Biochemist: The target is a helix-turn-helix transcriptional regulator from Oscillospiraceae: MADKIPFDNIRAEISRRRWSIDEFCEKIGIGRKTFYNWEEKGDFSISYLIKMSELFGISTDELLGIDKTA

The starting antibody Fv, numbered sequentially along each chain, is: VH: EVQLVESGGGLVQPGGSLRLSCAASGFTFSDYDMSWVRQAPGKGLEWVANILKDDDDTYYLDSLKGRFTISRDNAKNSLYLQMNSLRAEDTAVYYCARSNGPQPGALDPWGQGTLVTVSS VL: DIQMTQSPSSLSASVGDRVTITCRASQGVYSFLAWYQQKPGKAPKLLLYAASTLQSGVPSRFSGSGSGTDFTLTISSLQPEDFATYYCQQAMGVSWTFGQGTKVEIK

Structural biologist: All structures and outcomes here are computed predictions, not measurements.

Biochemist: True or false: heavy-chain K53L with light-chain F32W would boost affinity.

Structural biologist: True, predicted affinity rises, and this variant becomes the parent. In CDR-L1, W32 keeps phenylalanine's contact with target K51, adds I28 and L55, and hydrogen-bonds to E54, plausibly thanks to its larger ring and NH donor. In CDR-H2, L53 grazes target T34, where lysine had no steady partner. Neither mutation can be credited alone.

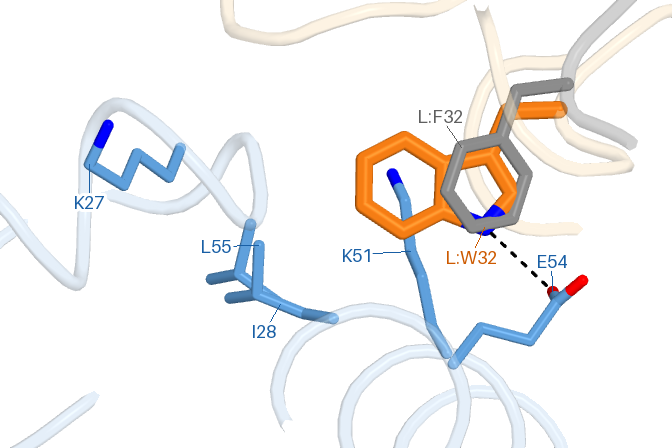
Light-chain F32W, old side chain gray and new orange, with target I28, K51, E54 and L55 in blue. Here and below, any dashes link polar atoms that lie close in one sampled model; some don't hold up in repeat predictions, and the text doesn't count them.

Biochemist: Assess whether light-chain Y30L with W32Y damages binding.

Structural biologist: It does; predicted binding suffers. L30 still meets target E54 and L55, but Y32 retains only K51 and the binder shifts. Tyrosine apparently cannot match tryptophan's reach or its bond to E54.

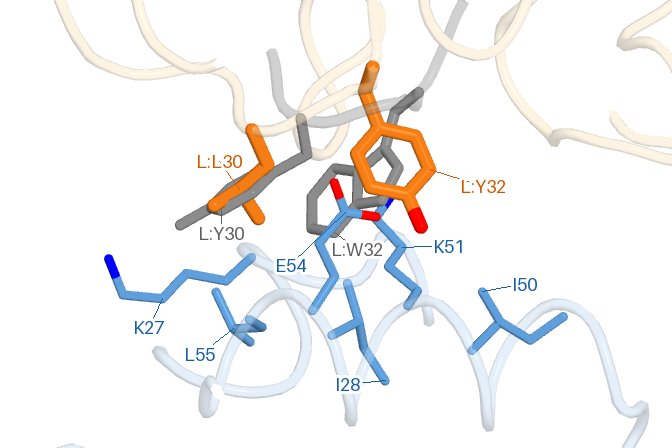
Light-chain W32Y and Y30L near target I28, K51, E54 and L55.

Biochemist: Suppose heavy-chain P104T and light-chain G93Y were introduced. What would happen?

Structural biologist: Binding would probably weaken greatly. In the parent, CDR-H3's P104 rests against target S47 and Y48, while CDR-L3's G93 skims E26, K27 and G29. The variant cannot be placed reliably, so the cause is unclear.

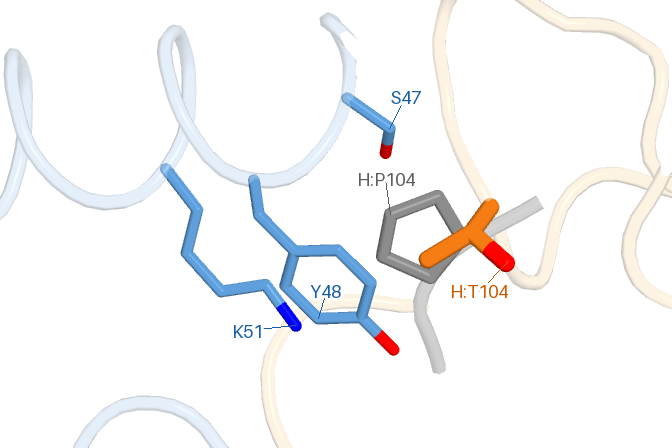
Heavy-chain P104T near target S47, Y48 and K51.

Biochemist: Say whether heavy-chain N100G with light-chain S31R hurts or helps.

Structural biologist: It helps in the model, giving a new parent. R31 replaces serine's hydrogen bonds to target E54 with a salt bridge. G100 gives up a bond to the target's G29 backbone, but its CDR-H3 neighbours engage: P102's backbone bonds to target S45, Q103 bonds to S47, and P104 reaches K51. Glycine may let the loop settle, though either mutation could be responsible.

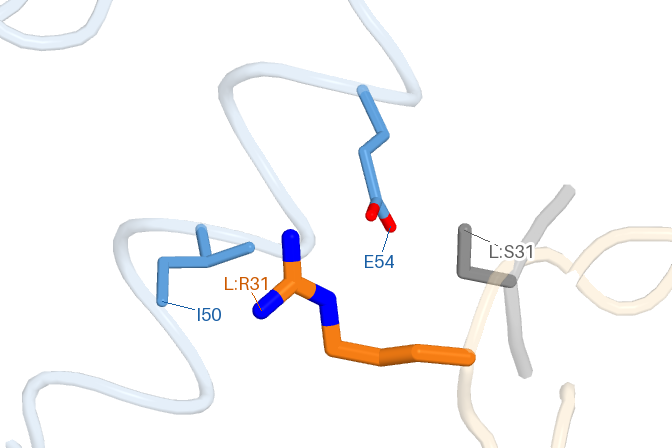
Light-chain S31R near target I50 and E54.

Biochemist: What is the net effect of light-chain W96L on the parent?

Structural biologist: A predicted loss in binding. Neither residue at this CDR-L3 position steadily touches the target, yet heavy-chain Q103 loses its bond to target S47. The tryptophan may support CDR-H3 indirectly.

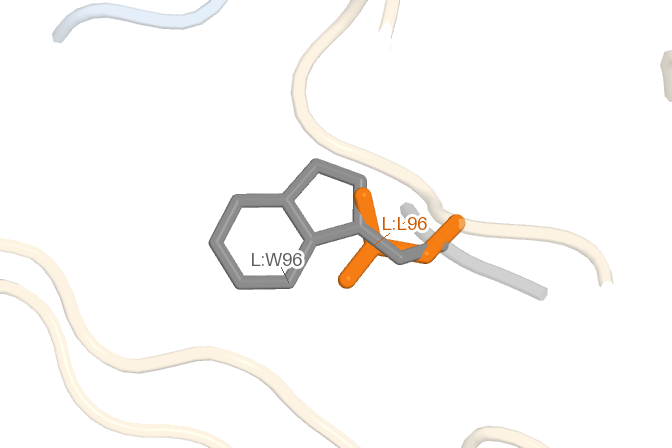
Light-chain W96L, with no target residue close enough to draw.

Biochemist: Does the antibody bind better with heavy-chain G105Q?

Structural biologist: No, it is predicted to be much worse. Glycine brushes target Y48; glutamine also brushes G29 and K51 but gains no firm hold. Heavy-chain Q103 loses target S47 and P104 loses K51, suggesting that a side chain here disturbs the loop.

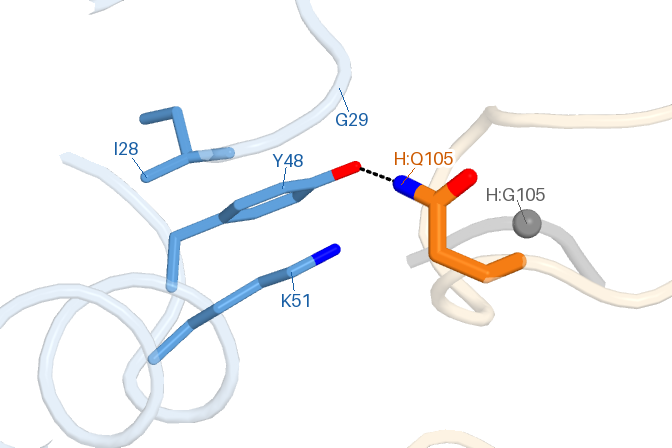
Heavy-chain G105Q near target G29, Y48 and K51.

Biochemist: True or false: heavy-chain L53R with P104V would raise affinity.

Structural biologist: False; computed affinity falls sharply. L53 lies against target K33 and T34 in the parent, whereas arginine only grazes Y48. V104 keeps target S47 and K51 but loses Y48, and the hydrogen bonds from heavy-chain P102 and Q103 disappear. A positive charge may sit poorly near K33, and valine lacks proline's backbone constraint.

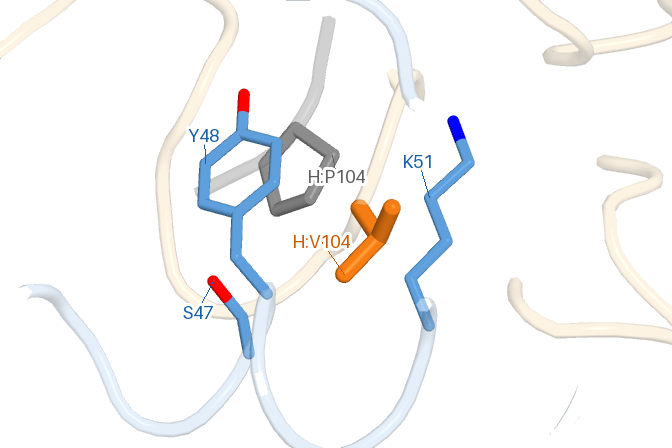
Heavy-chain P104V near target S47, Y48 and K51.

Biochemist: Assess whether heavy-chain L52M with G105R harms binding.

Structural biologist: It does, severely, by prediction. The parent's L52 lightly touches target I30 and G31, and G105 brushes Y48; the variant has no dependable placement. Given G105Q, I suspect the bulky arginine, but this pair cannot establish that.

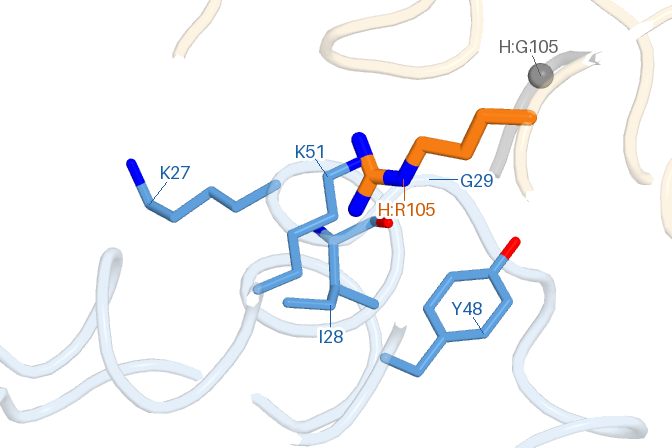
Heavy-chain G105R laid onto the parent's pose, near target G29, Y48 and K51.

Biochemist: Suppose we had heavy-chain P104R and light-chain Y30H. What then?

Structural biologist: Binding would probably be far weaker. The pair replaces proline's ring against target S47, Y48 and K51, and tyrosine's against E54. With no trustworthy bound arrangement, contacts cannot apportion the blame.

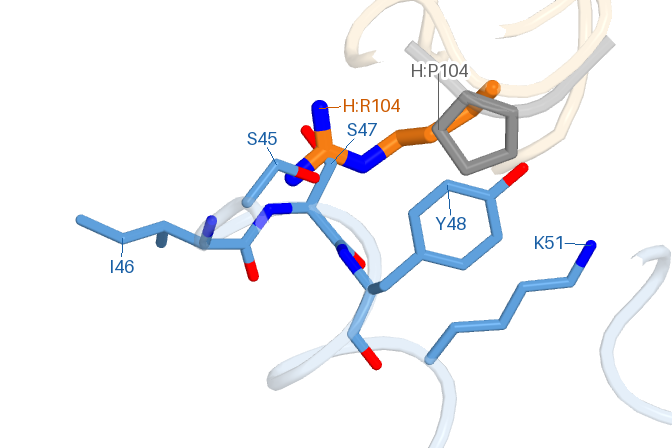
Heavy-chain P104R laid onto the parent's pose, near target S47, Y48 and K51.

Biochemist: Does heavy-chain P102L with P104L hurt or help?

Structural biologist: It hurts, in the prediction. L104 keeps proline's three target partners, but position 102's backbone bond moves from target S45 to S47, Q103's bond goes, and the binder shifts. The prolines probably supply loop shape as well as nonpolar surface.

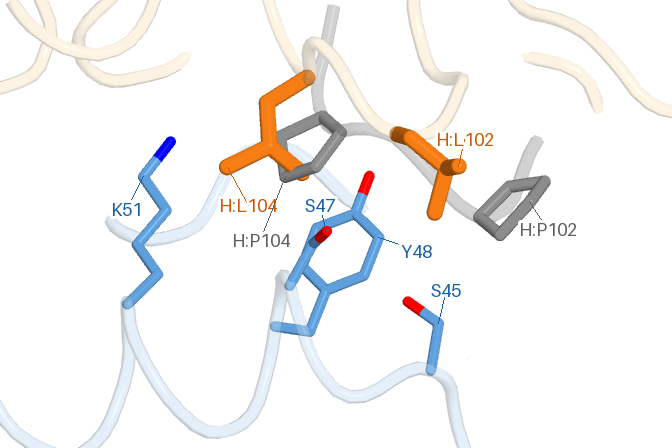
Heavy-chain P104L and P102L near target S45, S47, Y48 and K51.

Biochemist: What is the net effect of heavy-chain G101V?

Structural biologist: A net loss in modelled binding. Valine nestles against target W38 and Y48, where glycine only skimmed Y48. However, heavy-chain D54 loses target K33 and Q103 loses S47, so the added contact seems to cost a better fit elsewhere.

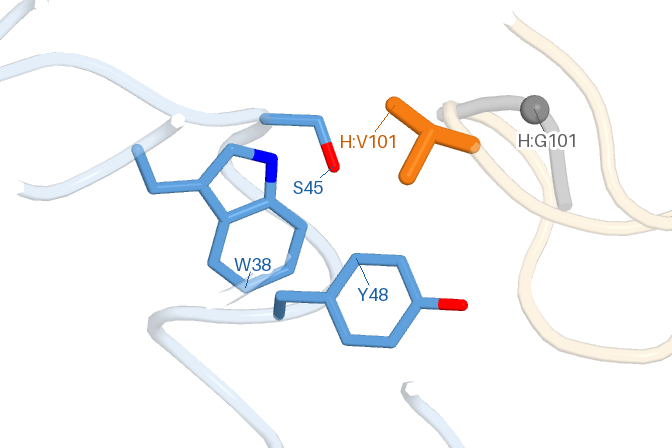
Heavy-chain G101V near target W38, S45 and Y48.

Biochemist: Is binding better with light-chain R31S and W32N?

Structural biologist: No, the prediction is worse. S31 trades the salt bridge with target E54 for hydrogen bonds. Tryptophan spans target S47, I50, K51 and E54, but asparagine reaches only K51, again suggesting that this surface suits a broad ring.

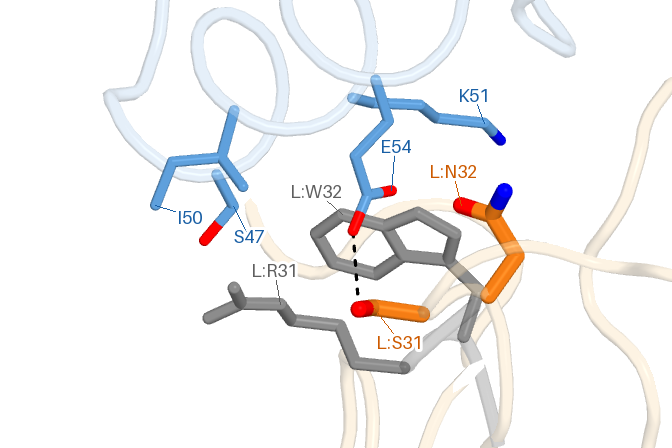
Light-chain W32N and R31S near target S47, I50, K51 and E54.

Biochemist: True or false: heavy-chain P104R alone would boost affinity.

Structural biologist: False; predicted affinity drops steeply. Proline's fit against target S47, Y48 and K51 gives way to no credible placement, so this mutation is damaging even without light-chain Y30H. Arginine's length, its charge near K51, or lost loop rigidity could explain it.

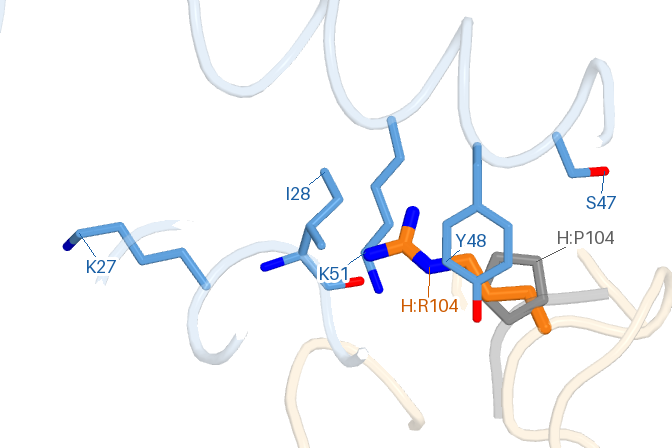
Heavy-chain P104R laid onto the parent's pose, near target I28, S47, Y48 and K51.

Biochemist: Assess whether heavy-chain L52M alone damages binding.

Structural biologist: It doesn't; predicted binding improves, and this becomes the parent. Methionine settles against target I30 and G31, which leucine only brushed, perhaps because it is longer and more flexible. Heavy-chain D57 gains a bond to the target's R32 backbone, and Y59 meets E26. This points to G105R as the trouble in the earlier pair.

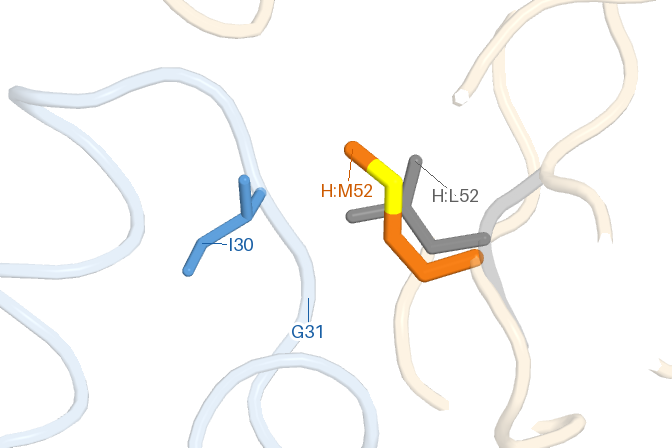
Heavy-chain L52M near target I30 and G31.

Biochemist: Suppose light-chain A91G and V94F were introduced. How would binding respond?

Structural biologist: It would probably weaken. G91 preserves the backbone bond to target K51, while F94 keeps G29 but exchanges E26 for I30. The binder shifts, making new contacts but taking heavy-chain M52 off target I30 and G31. The bulkier ring may be displacing it.

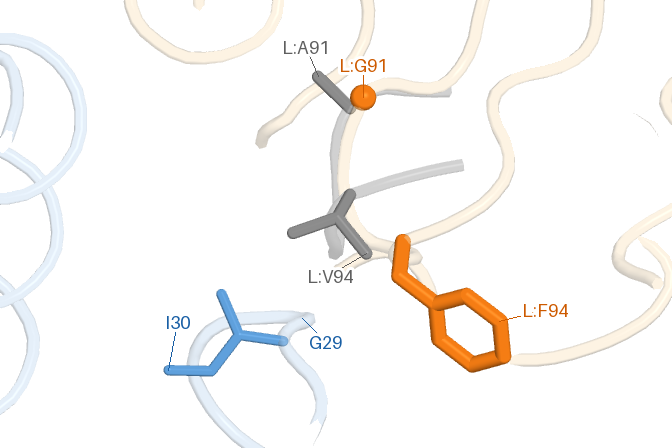
Light-chain V94F and A91G near target G29 and I30, with the parent laid onto the new pose.

Biochemist: Say whether heavy-chain D33E with L53I hurts or helps.

Structural biologist: It hurts greatly, by prediction. In CDR-H1, D33 only grazes target T34, whereas the longer E33 hydrogen-bonds to Y48. But I53 loses leucine's hold on target K33 and T34, the binder shifts, and heavy-chain D57 loses target R32. The new bonds seemingly cannot make up for the disrupted CDR-H2.

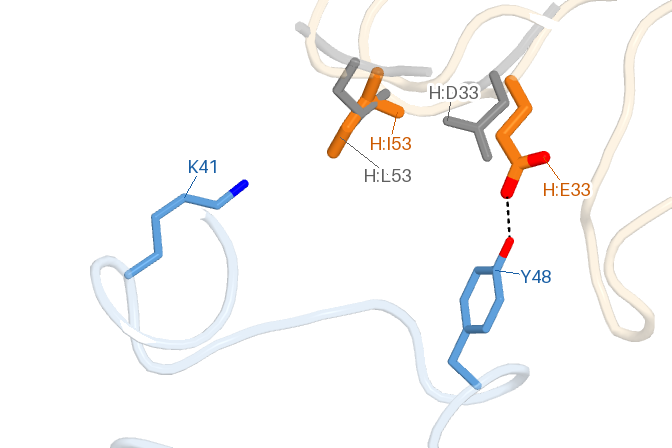
Heavy-chain L53I and D33E near target K41 and Y48, with the parent laid onto the new pose.

Biochemist: Which design is best overall?

Structural biologist: The one carrying heavy-chain L52M, K53L and N100G with light-chain S31R and F32W. Its interface is confidently modelled, and it is predicted to bind far better than the start: VH: EVQLVESGGGLVQPGGSLRLSCAASGFTFSDYDMSWVRQAPGKGLEWVANIMLDDDDTYYLDSLKGRFTISRDNAKNSLYLQMNSLRAEDTAVYYCARSGGPQPGALDPWGQGTLVTVSS VL: DIQMTQSPSSLSASVGDRVTITCRASQGVYRWLAWYQQKPGKAPKLLLYAASTLQSGVPSRFSGSGSGTDFTLTISSLQPEDFATYYCQQAMGVSWTFGQGTKVEIK

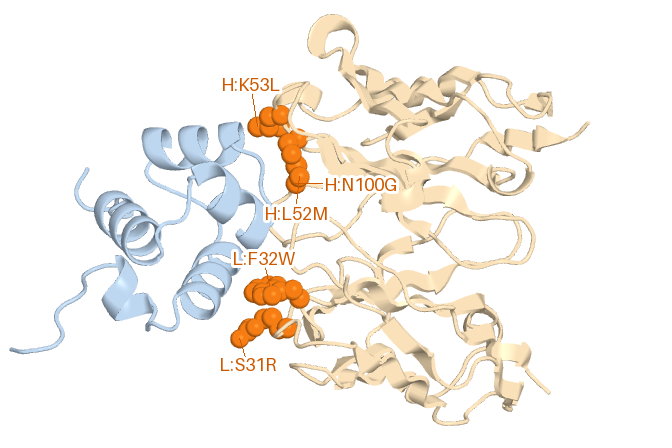
The final complex, target pale blue and binder pale orange, with side chains that differ from the start as orange spheres.

Biochemist: What does this target want from a binder?

Structural biologist: The predictions favor three contact regions. Around target I50, K51 and E54, they favor light-chain W32, a broad ring that donates a hydrogen bond, with backbone bonds from light-chain A91 and M92 to K51. Light-chain R31 accompanies it, though in the final model it lies against I50 rather than bridging to E54.

Along target I30 to T34, they favor flexible, nonpolar heavy-chain M52 and L53, with D54 beside target K33 and D57 bonding to the R32 backbone.

At target S45, S47 and Y48, they favor a heavy-chain loop with glycines at 101 and 105, prolines at 102 and 104, and polar Q103 bonding to S47.

They disfavor added bulk in that loop, arginine at heavy-chain 104, smaller residues at light-chain 32 or 96, and new contacts that pull the binder away from its existing ones.